Antibody Fv design against Paenibacillus RimI

The antibody covers a stretch of strands and loops on ribosomal protein S18 acetylase RimI from Paenibacillus, along with an adjoining helical patch. This surface mixes acidic side chains with arginines and small nonpolar patches. All structures and binding effects described here are computed, and none is measured.

Target sequence: MNMSELKRLIISIEIKALEKTIVDGEGKSHFVDLIRGRIDHLRREADWIHPFDKELPVSRPAMTNLVIRDAAIDDVDMIRDVYRRSSLTNETDHDLIAANPEWLVWDEALLPFAHVAVVDGRIVGFATARPVDDFLELEDLFTDPDWMRQGVASALIADIAQRGVRIEVSANLAKAFYESAGFVVIGVADSPGGPLLRMHREVSKP

Starting Fv: VH: EVQLVESGGGLVQPGGSLRLSCAASEITFGRDPMRWVRQAPGKGLEWVSDIRGKIITFYADSVKGRFSISRDNSKNTMYLQMSDLRAEDTAVYYCARHLYVDGRRMQVWGQGTTVTVSS VL: DIQMTQSPASLSASVGDRVTISCQASQDISRSLNWYQHKPGRAPKLLIFDTSTLATGVPSRFSGSGSGTHFTLTISSLQPEDIATYYCLQSYSNPRTFGGGTKVEIK

The two are predicted to dock like this:
Amino acid sequence: MNMSELKRLIISIEIKALEKTIVDGEGKSHFVDLIRGRIDHLRREADWIHPFDKELPVSRPAMTNLVIRDAAIDDVDMIRDVYRRSSLTNETDHDLIAANPEWLVWDEALLPFAHVAVVDGRIVGFATARPVDDFLELEDLFTDPDWMRQGVASALIADIAQRGVRIEVSANLAKAFYESAGFVVIGVADSPGGPLLRMHREVSKP
Amino acid sequence: EVQLVESGGGLVQPGGSLRLSCAASEITFGRDPMRWVRQAPGKGLEWVSDIRGKIITFYADSVKGRFSISRDNSKNTMYLQMSDLRAEDTAVYYCARHLYVDGRRMQVWGQGTTVTVSS
Amino acid sequence: DIQMTQSPASLSASVGDRVTISCQASQDISRSLNWYQHKPGRAPKLLIFDTSTLATGVPSRFSGSGSGTHFTLTISSLQPEDIATYYCLQSYSNPRTFGGGTKVEIK
């Protein structure tokens, strides 16, 4: 069982326990409403966990006119557009996004940690990698929907890896992709939607 | 220089609950990595919990399932919700914030808040 | 869980002495070792991260070395303000774990 499947199982167990609590508390409308609200939240969190475990690794070489560079202040609007467009590609996420509209707005305070993938002056993907302890936390990795599966995400990771620092990520279902990019599983992280897969990419040895 | 202030400590009975707060004078924590560390009387430092990014959290085995770290950026405050408290949770609790300024790594710590779990 | 063992548990030295503190990990942690200074009544302070990199504002008399399972913190010339307890912290894996500490005093 992969970690995304484990996380969905944990959520389903909690929902079943809450549904049993509703049955036991029938007739106490305020109490039942609170429990139903919690169940609705958990179902939205489970839908947010995209099942990437069926996706194949990205095996394409990067496009020849793709440039990776550090983000600049003038890039913020294009980064936000990629972030919004990528976040909207899963229809099951639309209700969750409607309940949490701030999730569509990329936080420009991340700009010092951002790397952009550029084709003909257009940002087609970006990543954020924030220093934590002795490693880089990969917080964002997004490809514009029109440019997916063309090696953009792999190129962003390869560029960040050239910095000679270990990279860690908390991944939902993208295990196969991260493994193809040199990551290995090291454990579990927690989230409101349950445990996430924790992976790292060690520094390349000479 | 201390710019973080912990609060919410106090005396509590075993099995009780407390919520610690860690607040800053700055407008927002954003997604800065943040941490709780504690020191029991006569003991060394012990890592308790981290929060990273928007929602990713980590816990020491000794507190997993009983403690919950969270953050409210609208109030510029990080929390540690402690439940099912035990005598061994008695400690000074420090919060810390990881910063990255001008290409250099920095940490800012609070002065600590004391939790005493006693009958 | 990775256990971190510090030695000595305490030491006394004169101003100007060279002081070395050891930290041993129960498994290979590569270079993922950090050092903290903790003075009574004060918050902990990061001195060194990633084995040997000095944190901002830390005096050059502090240095760190090691890799794998064995690490050292060195104070090249002990000063009165260096009286503190020193802790190592491994950041290779969760849970993050501190060593037991080394209390440094002036004779």
């Amino acid at each position: 069982m992969n970690m995304s499947e484990l996380k969905r199982l944990i959520i389903s167990i909690e929902i079943k326990a809450l549904e049993k609590t509703i049955v036991d508390g029938e007739g106490k409308s305020h109490f039942v409403d609170l429990i139903r609200g919690r169940i609705d939240h958990l179902r939205r969190e489970a839908d947010w966990i995209h099942p990437f475990d069926k996706e194949l690794p990205v095996s394409r070489p990067a496009m020849t006119n793709l440039v990776i560079r550090d983000a600049a202040i003038d890039d913020v609007d294009m980064i936000r557009d990629v972030y919004r467009r990528s976040s909207l590609t899963n229809e099951t996420d639309h209700d969750l996004i409607a309940a949490n509209p701030e999730w569509l707005v990329w936080d420009e305070a991340l700009l010092p940690f951002a790397h952009v993938a550029v084709v003909d002056g257009r940002i087609v993907g970006f990543a954020t990698a924030r220093p934590v302890d002795d490693f880089l936390e990969l917080e964002d990795l997004f490809t514009d929907p029109d440019w997916m599966r063309q090696g953009v995400a792999s190129a962003l990771i390869a560029d960040i890896a050239q910095r000679g620092v270990r990279i860690e990520v908390s991944a939902n279902l993208a295990k196969a992709f991260y493994e193809s990019a040199g990551f290995v599983v090291i454990g579990v992280a927690d989230s409101p939607g349950g445990p996430l897969l924790r992976m790292h990419r060690e520094v390349s040895k000479p | 220089e201390v710019q973080l202030v912990e609060s919410g400590g106090g005396l509590v009975q075993p099995g009780g609950s407390l919520r610690l707060s860690c607040a800053a004078s700055e407008i927002t924590f954003g997604r800065d990595p943040m941490r709780w560390v504690r020191q029991a009387p006569g003991k060394g430092l012990e890592w308790v919990s981290d929060i990273r990014g928007k929602i990713i959290t980590f816990y020491a085995d000794s507190v997993k399932g009983r403690f919950s770290i969270s953050r409210d950026n609208s109030k510029n405050t990080m929390y540690l919700q402690m439940s099912d408290l035990r005598a061994e949770d008695t400690a000074v609790y420090y919060c810390a914030r990881h910063l990255y300024v001008d290409g250099r790594r920095m940490q800012v710590w609070g002065q600590g808040t004391t939790v005493t779990v006693s009958s | 869980d990775i256990q971190m063992t510090q030695s000595p548990a305490s030491l006394s030295a004169s101003v100007g002495d060279r002081v070395t503190i050891s930290c041993q990990a129960s498994q290979d942690i590569s270079r993922s070792l950090n050092w903290y200074q903790h003075k009574p009544g004060r918050a902990p302070k990061l001195l060194i991260f990633d084995t040997s990199t000095l944190a901002t504002g830390v005096p050059s008399r502090f240095s760190g070395s090691g890799s794998g399972t064995h690490f050292t913190l060195t104070i090249s010339s002990l000063q009165p303000e260096d009286i503190a307890t020193y802790y190592c912290l491994q950041s290779y894996s969760n849970p993050r774990t501190f060593g037991g500490g080394t209390k440094v005093e002036i004779k």

Heavy and light chain residues carry the prefixes H: and L:, and target residues have none. Numbering is sequential along each chain. Each variant is made from the parent, the best design up to that point.

The first variant combines F to Y at position H:58 with D to Q at position L:50. H:F58 rests against A189 and R198, while L:D50 touches the similarly charged D134. Binding is expected to decrease sharply relative to the parent. No reliable bound structure emerges, so contacts cannot explain the loss.

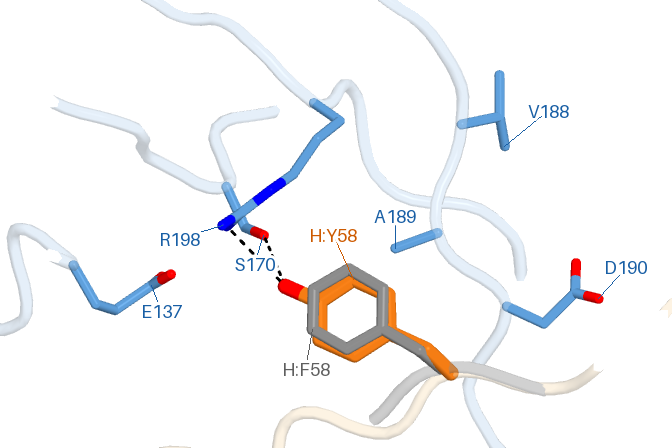
F to Y at position H:58, with the old side chain gray, the new one orange, and target residues including A189 and R198 blue. Here and below, any dashes link polar atoms that lie close in one sampled model; the discussion ignores those that don't recur across predictions.

The next has R to E at position H:52, F to Y at position H:58 and D to V at position L:50. H:R52 touches V132 and forms a salt bridge with E137, close to R198. When these enter the parent, predicted binding is greatly weakened. The binder's placement is uncertain, though an acid facing E137 plausibly contributes.

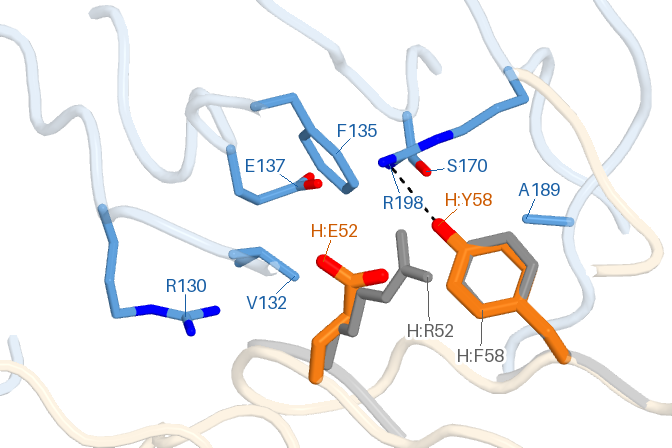
R to E at position H:52 and F to Y at position H:58, near V132, E137, A189 and R198.

Another variant alters the same contacts, with R to W at position H:52, F to W at position H:58 and D to N at position L:50. For modelled binding, the combination is strongly detrimental. Two tryptophans may crowd the site, but there is no dependable structure to check.

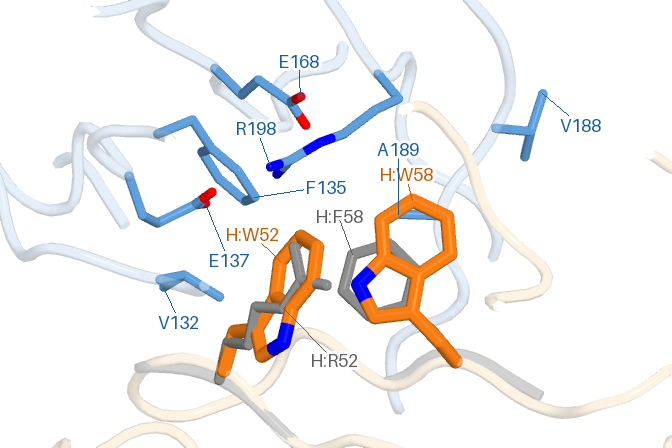
R to W at position H:52 and F to W at position H:58, near E137, A189 and R198.

S to L at position L:93 replaces a serine with no stable target contact. Per the model, binding moves upward, and this variant becomes the parent. The leucine lies against I186, probably burying nonpolar surface that serine leaves exposed. Neighboring L:Y92 also gains contact with R166.

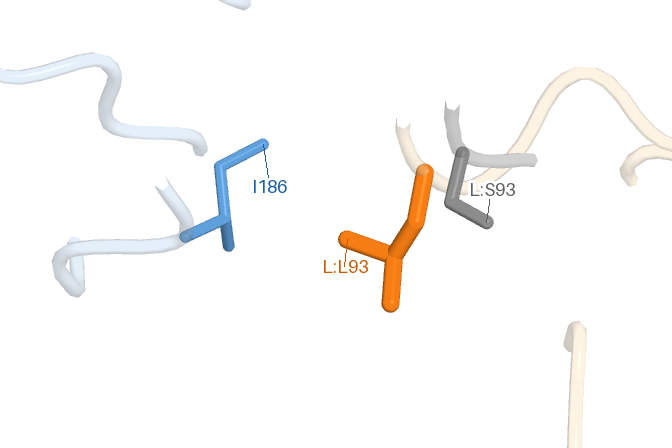
S to L at position L:93, beside I186.

Next come D to Q at position H:32, F to H at position H:58 and D to E at position L:50. H:D32 pairs with R130, H:F58 covers A189 and R198, and L:D50 meets D134. The variant is expected to fall far short of the parent. Its bound arrangement is unresolved, so loss of the R130 salt bridge is only a possible cause.

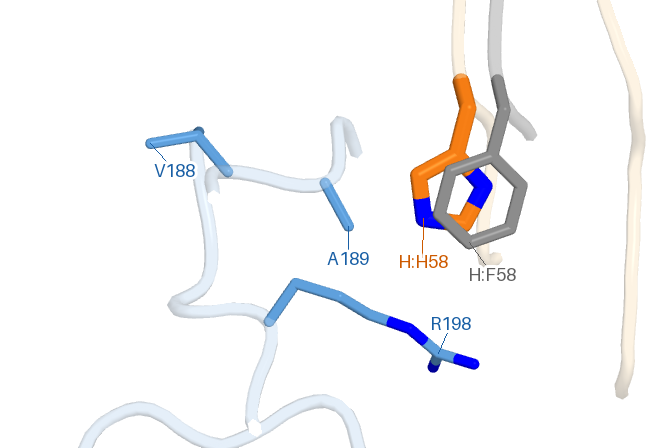
F to H at position H:58, with V188, A189 and R198.

Y to R at position L:92 replaces a ring that touches R166, H200 and E202 and hydrogen bonds to E202. Binding is expected to stay about level, and the parent is kept. The arginine forms a salt bridge with E202, a gain perhaps offset by lost packing and the nearby positive charge of R166.

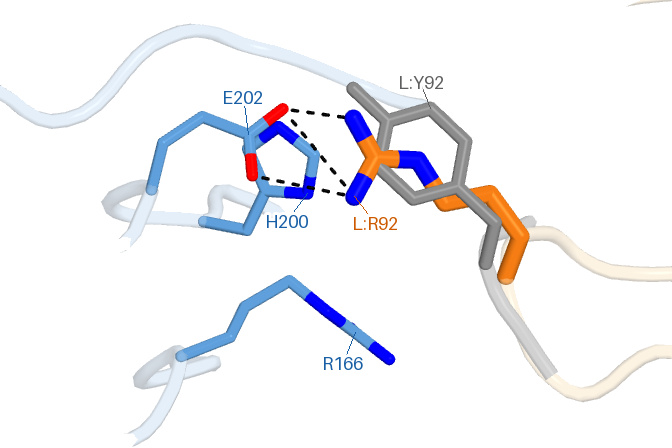
Y to R at position L:92, with R166, H200 and E202.

The following variant has R to Y at position H:31, Q to R at position H:107 and S to H at position L:91. H:R31 contacts L110, and H:Q107 grazes D133. L:S91 sits against D133 and hydrogen bonds to D134 and, through its backbone, R166. With these introduced, computed binding is much weaker. No trustworthy complex results, but histidine may be too large for the serine's polar niche.

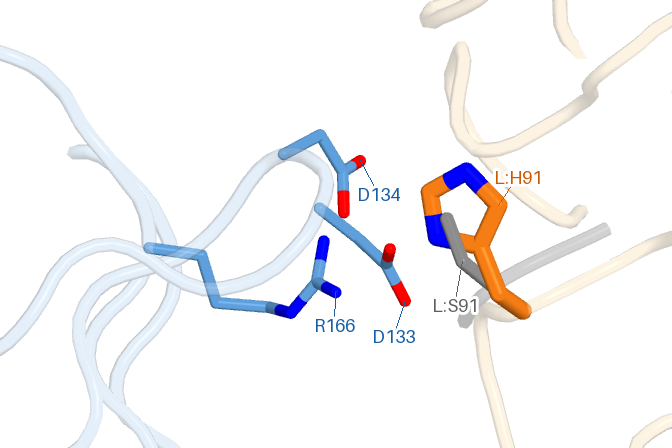
S to H at position L:91, with D133, D134 and R166.

F to S at position H:29 and R to Q at position H:105 are then combined with Y to R at position L:92. H:F29 has no lasting target contact, while H:R105 touches P131 and D134 and hydrogen bonds to the D133 backbone. For predicted binding, the set is beneficial, and all three mutations carry forward.

H:Q105 keeps the backbone bond and fits against P131, V132 and D133. H:S29 only brushes the target, L:R92 again pairs with E202, and H:R52 loses a salt bridge with E168. Because the L:92 mutation is neutral alone, the gain probably involves the heavy chain mutations, though neither is isolated.

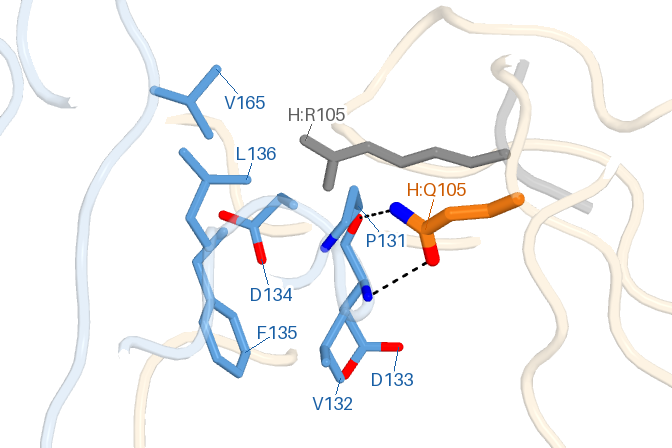
R to Q at position H:105, with P131, V132, D133 and D134.

I to K at position H:56 changes a residue resting on S170. Per the model, binding moves steeply downward. Lysine still reaches S170 and adds L196, so lost contacts do not explain the result. Partly burying an unpaired charge may be the cost.

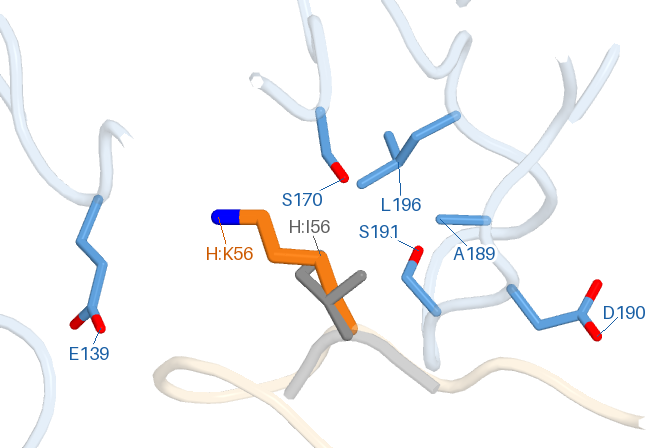
I to K at position H:56, near S170 and L196.

The next variant carries P to L at position H:33, I to V at position H:55 and Y to R at position H:59. The proline contacts R130 and V132, the isoleucine P192, and the tyrosine D190. It is expected to bind far less well than the parent. H:V55 retains P192 and H:R59 gains a salt bridge with D190, but H:L33 loses R130 and H:Q105 loses V132. Disturbed packing on that strand may outweigh the new charge pair.

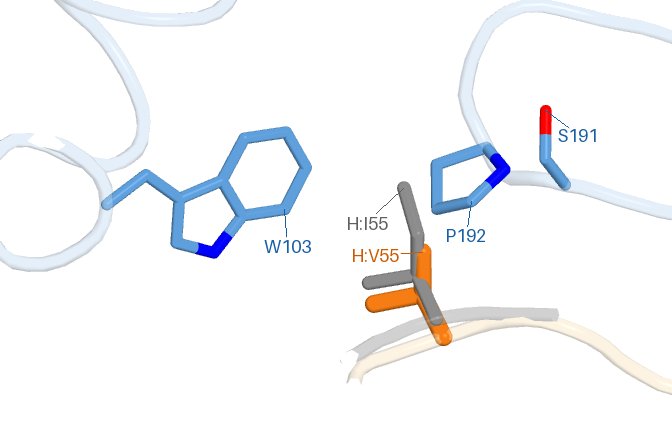
I to V at position H:55, with W103, S191 and P192.

R to D at position H:52 comes with R to V at position L:31. The heavy chain arginine pairs with E137, while the light chain one has no steady partner. Binding is expected to decrease greatly. H:D52 now puts negative charge beside E137, the likely cause, although L:V31 also skims D134 and H:K54 gains contacts with E139.

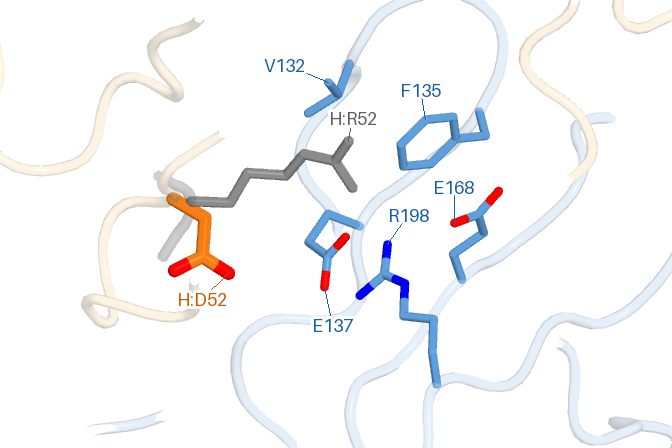
R to D at position H:52, near E137, E168 and R198.

I to G at position H:55 is paired with H to F at position H:98. The isoleucine lies on P192, and the histidine scarcely reaches V132 and D133. When both are introduced, predicted binding improves, and the variant becomes the parent. H:F98 settles against V132, and H:R52 gains packing with V132 and E137, while H:Q105 loses V132. H:G55 keeps only glancing contacts. Better nonpolar cover of V132 or a more flexible loop could account for the gain.

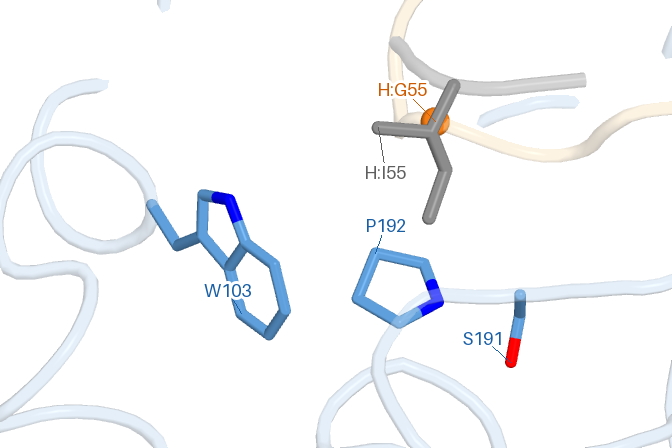
I to G at position H:55, with W103, S191 and P192.

Another variant has F to L at position H:98, Y to D at position H:100 and S to M at position L:32. H:F98 contacts V132, H:Y100 spans P112, F113 and P131, and L:S32 hydrogen bonds to D134 and R166. For computed binding, these mutations are highly detrimental. The leucine hardly reaches V132, the aspartate keeps only P131, and the methionine touches both of the serine's partners without hydrogen bonding. Any of these losses could contribute.

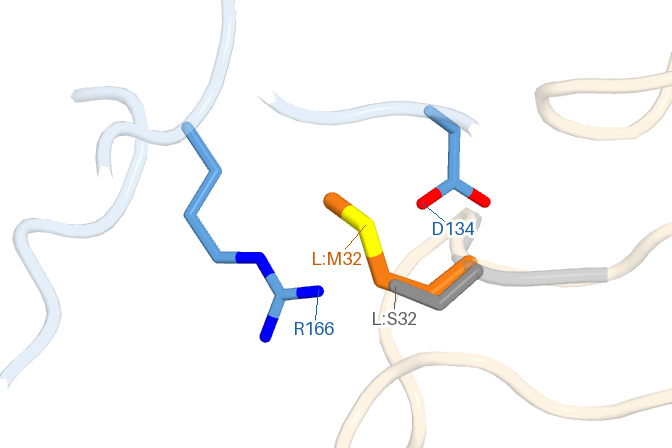
S to M at position L:32, with D134 and R166.

N to D at position L:34 accompanies L to I at position L:93. The asparagine lies at the fringe of D133 and D134, and the leucine contacts I186. Per the model, binding moves downward. L:D34 brings like charge near D133, L:I93 has no stable contact, and H:R52 loses its packing with E137. Repulsion and the altered side chain branching are both plausible causes.

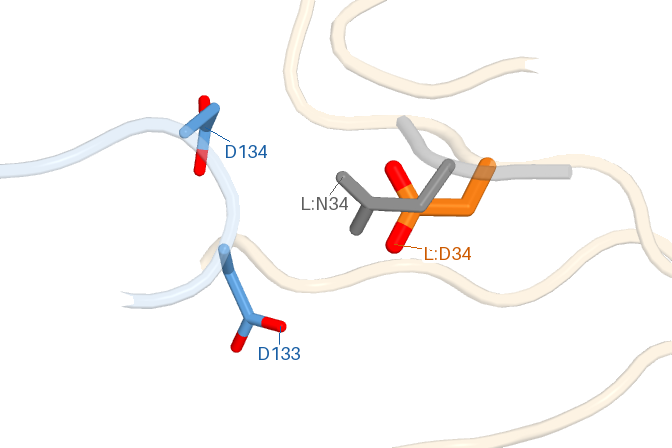
N to D at position L:34, with D133 and D134.

Y to L at position H:59 joins S to D at position L:32 and D to T at position L:50. H:Y59 grazes D190, L:S32 bonds to D134 and R166, and L:D50 abuts D134. The variant is expected to roughly equal the parent, which is kept. L:T50 and the L:L33 backbone hydrogen bond to D134, while H:L59 has no steady contact. L:D32 forms a salt bridge with R166 but lies against D134, so one repulsion may simply replace another.

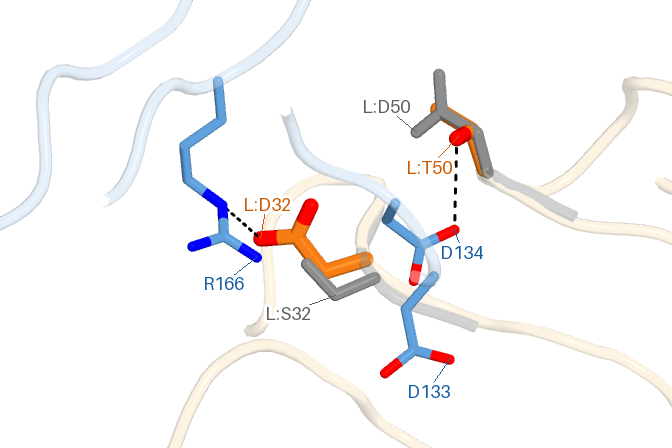
S to D at position L:32 and D to T at position L:50, with D133, D134 and R166.

Best design overall: VH: EVQLVESGGGLVQPGGSLRLSCAASEITSGRDPMRWVRQAPGKGLEWVSDIRGKGITFYADSVKGRFSISRDNSKNTMYLQMSDLRAEDTAVYYCARFLYVDGRQMQVWGQGTTVTVSS VL: DIQMTQSPASLSASVGDRVTISCQASQDISRSLNWYQHKPGRAPKLLIFDTSTLATGVPSRFSGSGSGTHFTLTISSLQPEDIATYYCLQSRLNPRTFGGGTKVEIK

It carries F to S at position H:29, I to G at position H:55, H to F at position H:98, R to Q at position H:105, Y to R at position L:92 and S to L at position L:93. Its interface is modelled with confidence, and it is predicted to bind far better than the starting Fv.

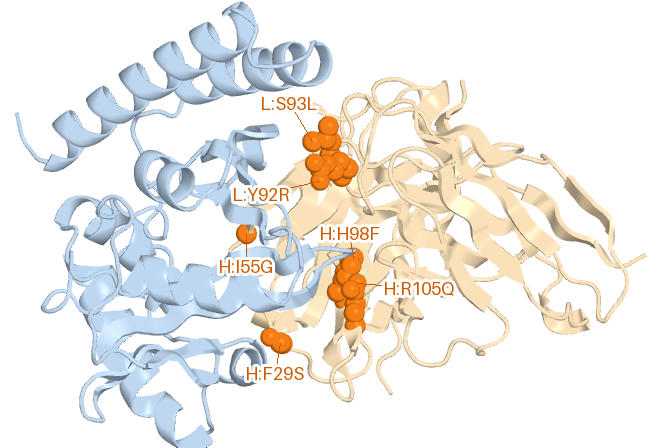
The final complex, with the target pale blue, the binder pale orange and the mutated side chains as orange spheres.

The predictions favor nonpolar side chains on the target's nonpolar patches. Leucine at L:93 against I186 is the one gain traced to a single mutation. Evidence from combined mutations also supports H:P33 and H:F98 on V132, H:Y100 across P112, F113 and P131, and H:F58 over A189 and R198.

Around these, the favored design matches charges, with H:R52 at E137, H:D32 at R130, H:R31 at E139 and D140, and H:R35 and L:R96 at D133. Small polar side chains at L:32 and L:91 suit D134 and R166. The predictions argue against lysine at H:56 and, less directly, against acids at H:52, H:100 or L:34, bulky replacements for those two serines, and changing H:58 and L:50 together.